How does a binder grip a surface where charged and greasy side chains sit side by side? Our site spans several strands, a bit of helix and nearby loops, and it mixes glutamates and a histidine with aliphatic and aromatic residues. It belongs to an AbrB/MazE/SpoVT family DNA-binding domain-containing protein from Adhaeribacter, and our binder is a nanobody.

Here is the target: MKLRIQGNSLRVRVSETEVAKFREIGHLEESVVFGPTQKETLNYLLIKSYENTEVTASFSENNITISVPAAIAKDWANSEHNGFEVKLPNGTDKGLKILVEKDLDCIH

And here is the starting nanobody: EVQLVESGGGVVQPGGSLRLSCVASRITSRLKLVAWYRQTPGNQRDWLATIFTESGINYADSVKGRFTVSRDNAKNTVYLQMNSLRPEDTALYYCRDILRNYWGQGTLVTVSS

Predicted complex (target, then binder):
């Protein structure tokens, strides 16, 4: 799973194998380890939500967490749709842009 | 310092039952998104089940109907109830806090006659 951070935006790219894993398991997670302590680890996660109706994103305890309602995740994972995009209120003028998409470069 | 502790492993006959526990070592570390895994020698850890923060539980097909995950928020504990155990369920069982990427040290389950 790839995370791109560009300004006040997040782009998550998910391989076809990872889409299948997410469909079954309901979460994908990656870590960037800078040192031996938990404070020196950055985690980024894509998680299904069975209760919420909207995509959310949070940063807490060194975690970038994108939470996707199960209905949206099912439509994305089981269709030919490449991705979905949302813009979340975050106290800034433009909000937080989030794009989650399938990685289509697997042919090469 | 270990953040998660698994317990409840042991030796059981085929068809038997065990209940595993996953406890956070510190009460301030609320268990939210927890997954169970198992590992046999020479293999990678296999995902078994995930219990989600608010609700929702996903199971691997290999254990669906035999294994049940539950949570006790008052005790900050997640359980794995294992029923109808088979010799192929013999493994080292781990819980993982997905949000914090914490693993326990594992608890051994042996199913043999």
């Amino acid at each position: 799973m790839k995370l791109r951070i560009q300004g006040n935006s997040l782009r998550v790219r998910v391989s076809e194998t990872e889409v299948a894993k997410f469909r079954e398991i309901g979460h994908l997670e990656e870590s960037v380890v800078f040192g031996p302590t938990q404070k020196e680890t950055l985690n980024y996660l894509l998680i299904k939500s069975y209760e919420n109706t909207e995509v959310t994103a949070s940063f807490s305890e060194n975690n970038i967490t994108i939470s996707v309602p199960a209905a949206i995740a099912k439509d994305w994972a089981n269709s030919e749709h490449n991705g979905f995009e949302v813009k979340l209120p975050n106290g800034t003028d433009k909000g937080l842009k989030i794009l989650v998409e399938k990685d289509l470069d697997c042919i090469h | 310092e270990v953040q998660l502790v698994e317990s409840g492993g042991g030796v059981v006959q085929p068809g038997g039952s065990l209940r595993l526990s996953c406890v956070a070592s510190r009460i301030t570390s609320r268990l939210k998104l927890v997954a169970w895994y198992r590992q046999t020698p020479g293999n990678q850890r296999d995902w078994l089940a995930t219990i989600f923060t608010e609700s929702g539980i996903n199971y691997a097909d290999s254990v669906k109907g035999r294994f049940t995950v539950s949570r006790d928020n008052a005790k900050n504990t997640v359980y794995l109830q294992m029923n109808s155990l088979r010799p192929e369920d013999t493994a080292l069982y781990y819980c993982r806090d997905i949000l914090r990427n914490y693993w326990g040290q594992g608890t051994l389950v042996t199913v043999s006659s």

Every structure, and every gain, loss or tie, is computed rather than measured. Residues are numbered sequentially along each chain, not by an antibody scheme. Each variant is built on the best design so far, the incumbent, and compared with it.

We begin in CDR2, with glycine in place of Ser55. Predicted binding is essentially unchanged. The serine rests against the target's Glu51 and hydrogen-bonds to it, while glycine makes no lasting contact. The binder's Glu54 picks up a hydrogen bond to target Ser49, which may offset the loss. We keep the starting design.

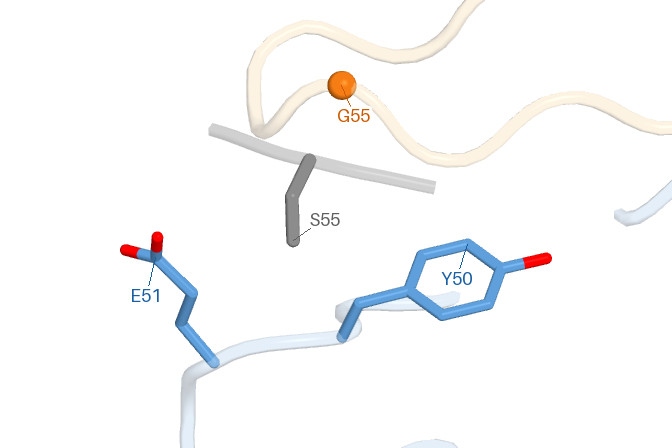
Glycine in place of Ser55, with the old side chain in gray, the new residue in orange, and target Tyr50 and Glu51 in blue. Dashes in these pictures mark polar contacts in a single prediction; some don't hold up in repeat predictions, and the text doesn't count them.

One position along, we put asparagine in place of Gly56, and the modelled interface improves. Glycine only grazes Tyr50, in a target loop, whereas asparagine lies against it, plausibly supplying surface that was missing. Elsewhere, binder Asn58 gains a hydrogen bond to the backbone of target Glu24, and binder Asn101 gains one to target Asn43. In exchange, CDR2 gives up some contact with target Glu51 and Ile25. This variant becomes the incumbent.

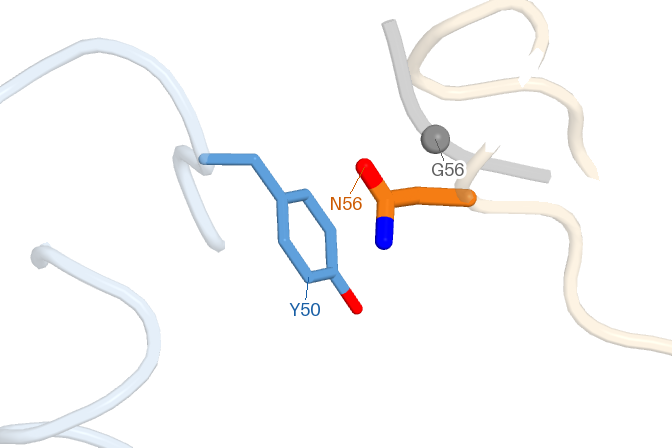
Asparagine in place of Gly56, beside target Tyr50.

With valine in place of Asn58, also in CDR2, predicted binding stays about level. The asparagine hydrogen-bonds to the backbone of Glu24 and Ile25 in the target's helix. Valine merely brushes those residues and Tyr50, while binder Thr53 settles against target Glu51. Those hydrogen bonds seem dispensable, but the edit is not carried forward.

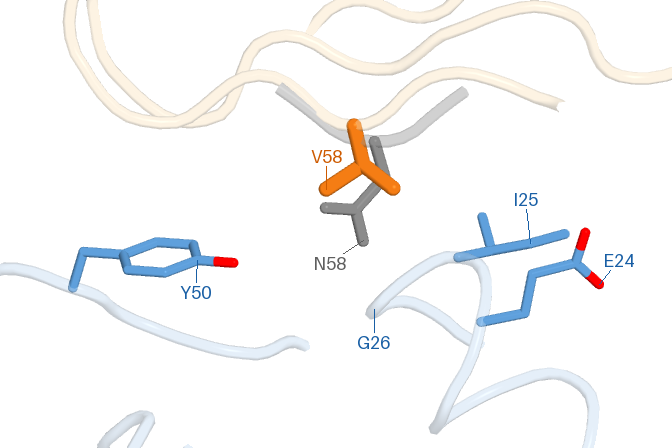
Valine in place of Asn58, with target Glu24, Ile25, Gly26 and Tyr50.

Over in CDR3, arginine in place of Tyr102 leaves predicted binding much the same. Both side chains lean on the target's loop residue Gln38, and arginine adds a hydrogen bond to it. Such a bond may bring little when it replaces bonds to water. Tyrosine stays.

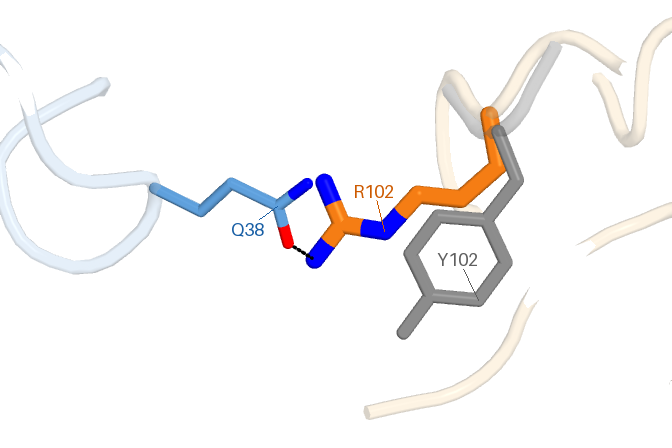
Arginine in place of Tyr102, beside target Gln38.

Now take phenylalanine in place of Leu33, in CDR1. This variant is a far poorer predicted binder. Leucine sits against Ile47 on a target strand, but phenylalanine finds no stable contact, and the nanobody shifts. The binder's Phe52 reaches Ile47 while leaving target Gly26 and Tyr50, and its Trp47 comes off target Glu24. The ring is probably too bulky for this spot, and we discard it.

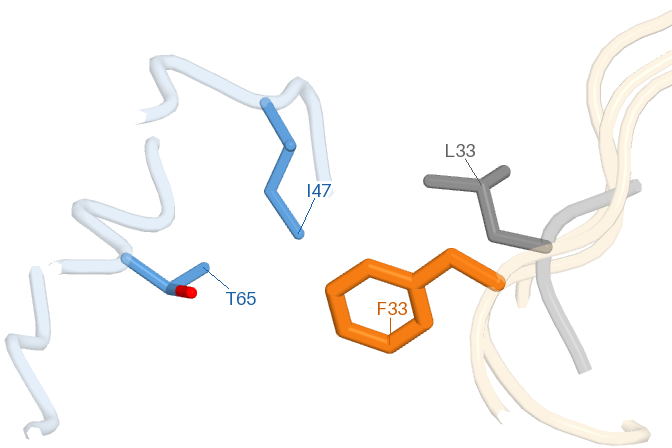
Phenylalanine in place of Leu33, with target Ile47 and Thr65.

Lysine in place of Ile98, in CDR3, sharply reduces predicted binding. Isoleucine rests on His27, on a target strand. With lysine, the nanobody cannot be placed reliably, so we have no new contacts to read. One possibility is that a charge is costly where a nonpolar side chain covered the histidine. The incumbent stands.

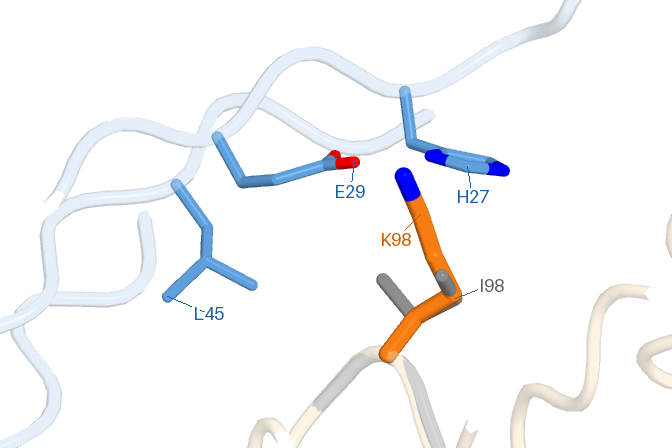
Lysine in place of Ile98, laid onto the earlier design's pose, with target His27, Glu29 and Leu45.

Back in CDR1, we try phenylalanine in place of Ser29, and predicted binding is effectively unchanged. Neither residue keeps in touch with the target, so the added hydrophobic surface apparently has no partner. We retain serine.

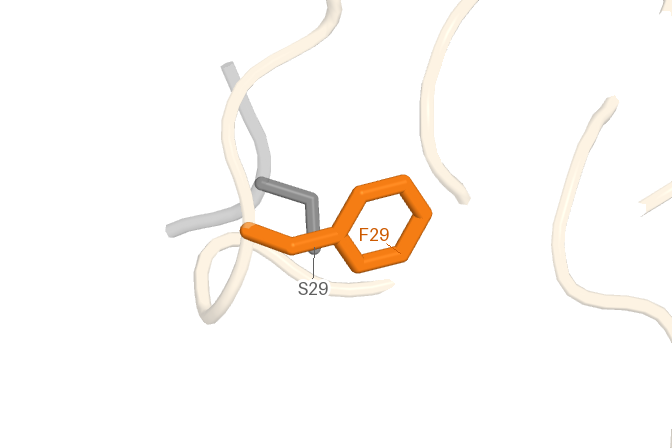
Phenylalanine in place of Ser29, with no target residue near enough to draw.

What about methionine in place of Asn58? The modelled interface deteriorates. The hydrogen bonds to the helix backbone give way to glancing contacts with target Arg23, Glu24, Ile25 and Tyr50, and the binder's Trp47 loses its hold on Glu24. Valine drops the same bonds without penalty, so the likelier trouble is the longer side chain disturbing nearby packing. Asparagine remains.

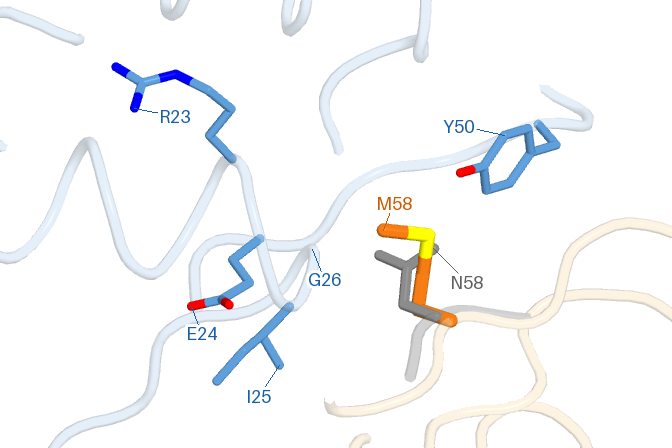
Methionine in place of Asn58, with target Arg23, Glu24, Ile25, Gly26 and Tyr50.

Aspartate in place of Phe52, in CDR2, gives a much poorer predicted binder. The phenyl ring spreads across target Gly26, Lys48 and Tyr50, and without it no dependable arrangement of the complex emerges. A small carboxylate presumably cannot replace that broad surface, and it is expensive to pull out of water. We keep the ring.

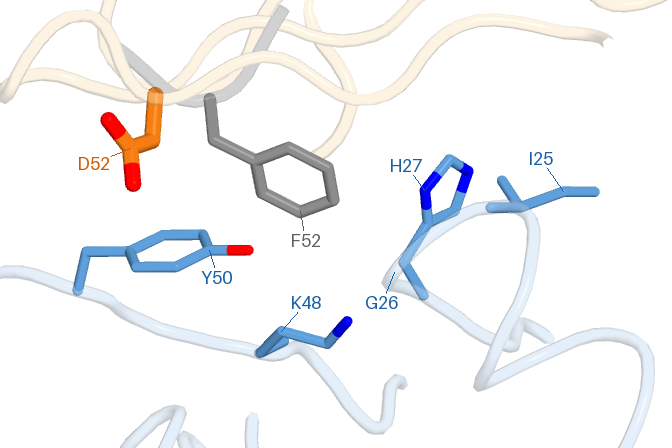
Aspartate in place of Phe52, with target Ile25, Gly26, His27, Lys48 and Tyr50.

With proline in place of Ile98, predicted binding is greatly reduced. Proline still meets target His27 and even adds Glu29, but look along the rest of CDR3. Arg96 stops packing against target Glu29, Leu99 loses its backbone hydrogen bond to target Asn63, and Arg100 loses its salt bridge to target Glu61. Proline's constrained backbone may reshape the loop. The edit is dropped.

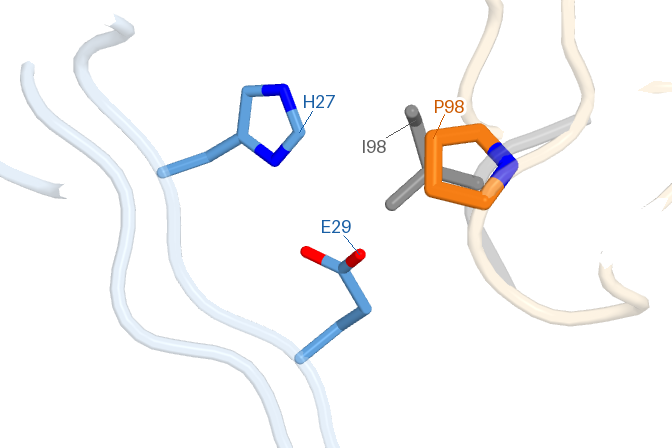
Proline in place of Ile98, with the old binder laid onto the new pose, beside target His27 and Glu29.

Staying in CDR3, we put leucine in place of Arg96, and the modelled interface deteriorates badly. Arginine lies along Glu29, on a target strand, and forms a salt bridge with it. Leucine hardly reaches that glutamate and offers no countercharge, which likely outweighs a new contact between binder Thr53 and target Glu51. Arginine stays.

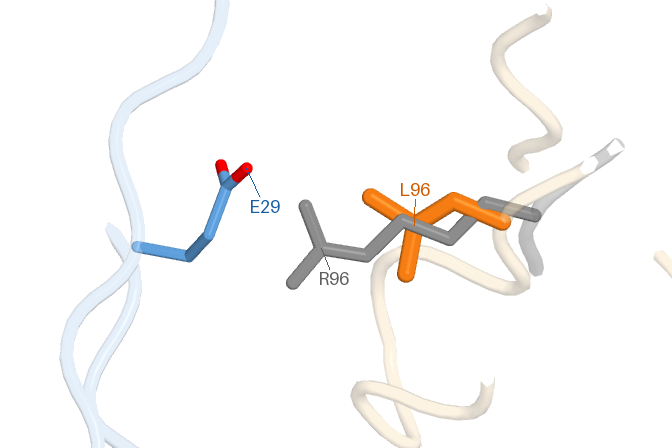
Leucine in place of Arg96, beside target Glu29.

Glycine in place of Thr53, in CDR2, makes a far poorer predicted binder. Threonine only skims target Tyr50 and Glu51, and glycine holds no contact. The hydrogen bond from binder Asn101 to target Asn43 also disappears. These contacts do not readily explain so large a drop, though glycine might loosen the loop. We keep threonine.

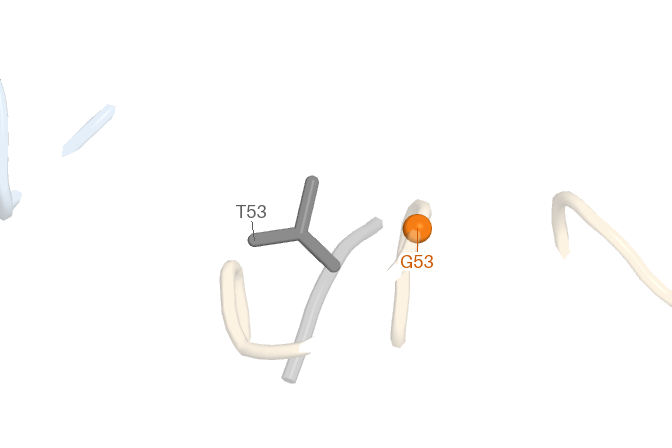
Glycine in place of Thr53, with the old binder laid onto the new pose and no target residue near enough to draw.

When we put asparagine in place of the binder's Thr50, predicted binding is strongly reduced. This CDR2 threonine both touches target His27 and hydrogen-bonds to it, while the variant yields no trustworthy placement. Asparagine can form hydrogen bonds too, which suggests that threonine's shape and reach matter. The incumbent holds.

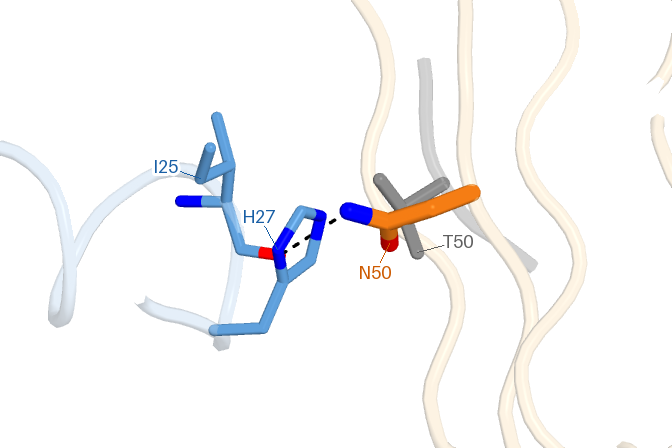
Asparagine in place of Thr50, with target Ile25 and His27.

Asparagine in place of Arg96 gives a poorer predicted binder. The salt bridge goes, leaving only a faint touch on target Glu29, although binder Thr53 and Arg100 gain packing against target Glu51 and Glu61, respectively. The penalty is smaller than with leucine, perhaps because an amide is a better neighbour for a carboxylate. Again we retain arginine.

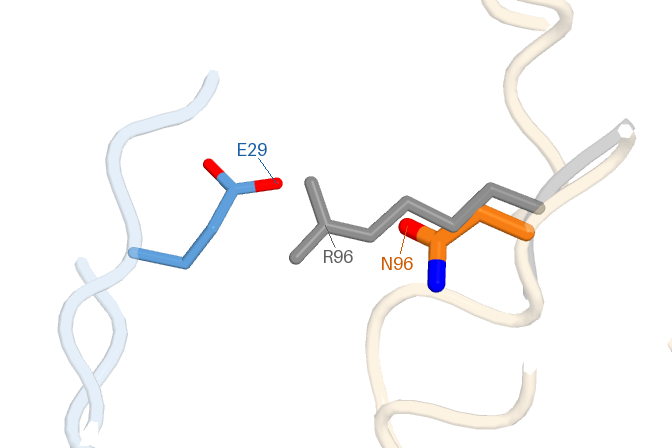
Asparagine in place of Arg96, beside target Glu29.

With leucine in place of Asn58, predicted binding is about unchanged. Leucine trades the hydrogen bonds to the helix backbone for nonpolar contact with target Ile25, and binder Thr53 meets target Glu51. It looks like an even exchange, and the incumbent remains.

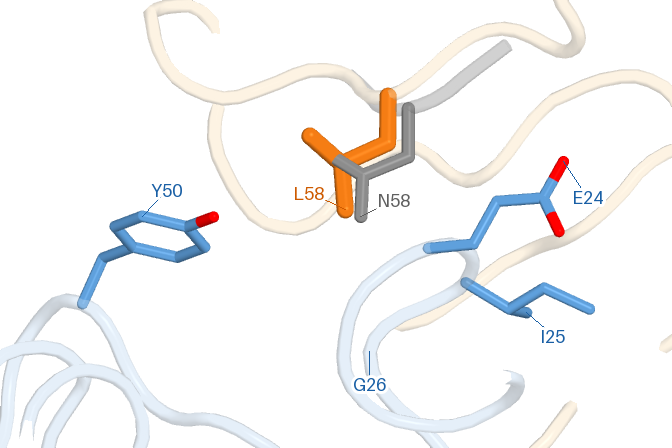
Leucine in place of Asn58, with target Glu24, Ile25, Gly26 and Tyr50.

In CDR1, valine in place of Leu33 gives a better predicted binder. Valine preserves the contact with target Ile47, binder Phe52 now joins it there, and binder Ile98 reaches target Leu45. The binder's Leu99 loses its hydrogen bond to target Asn63, and its Arg100 the salt bridge to target Glu61. With phenylalanine so unfavorable here, a reasonable inference is that a smaller side chain lets the hydrophobic surfaces fit more closely. We carry this edit forward.

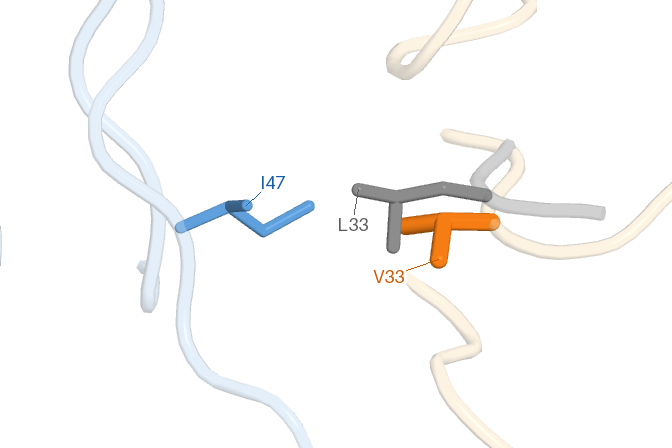
Valine in place of Leu33, beside target Ile47.

The best design overall therefore has asparagine in place of Gly56 and valine in place of Leu33. It is a far better predicted binder than the start, and its interface is modelled with confidence.

Here is its sequence: EVQLVESGGGVVQPGGSLRLSCVASRITSRLKVVAWYRQTPGNQRDWLATIFTESNINYADSVKGRFTVSRDNAKNTVYLQMNSLRPEDTALYYCRDILRNYWGQGTLVTVSS

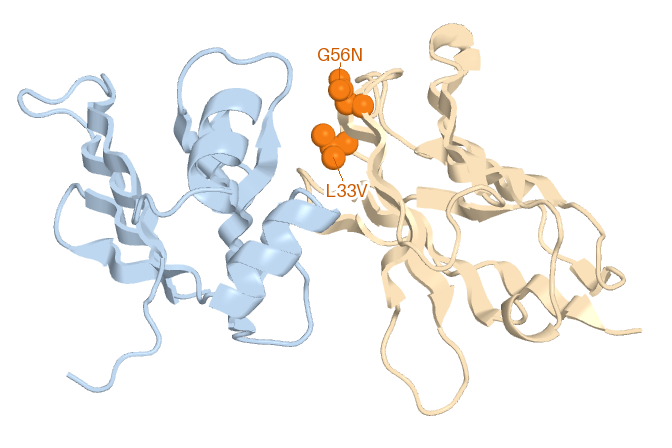
The whole final complex, with the target in pale blue, the binder in pale orange, and the changed side chains, Val33 and Asn56, as orange spheres.

So what does this target want? The predictions favor a binder that meets its His27 with Thr50 and Ile98, answers its Glu29 with the positive charge of Arg96, and lays the aromatic Phe52 across its Gly26, His27, Ile47 and Tyr50. They also favor a compact aliphatic residue at binder position 33, facing target Ile47, and asparagine over glycine at position 56, facing target Tyr50. In the binder's framework, Trp47 covers the target helix and Tyr37 hydrogen-bonds to target Glu29, though neither is tested by an edit.

There is more freedom at binder positions 29, 55 and 102, and position 58 accepts asparagine, valine or leucine, but fares worse with methionine. The predictions argue against a bulky ring at 33, asparagine at 50, a charge at 52 or 98, and a neutral residue at 96. They also disfavor glycine at 53 and proline at 98, where the shape of the loop may matter as much as any direct contact.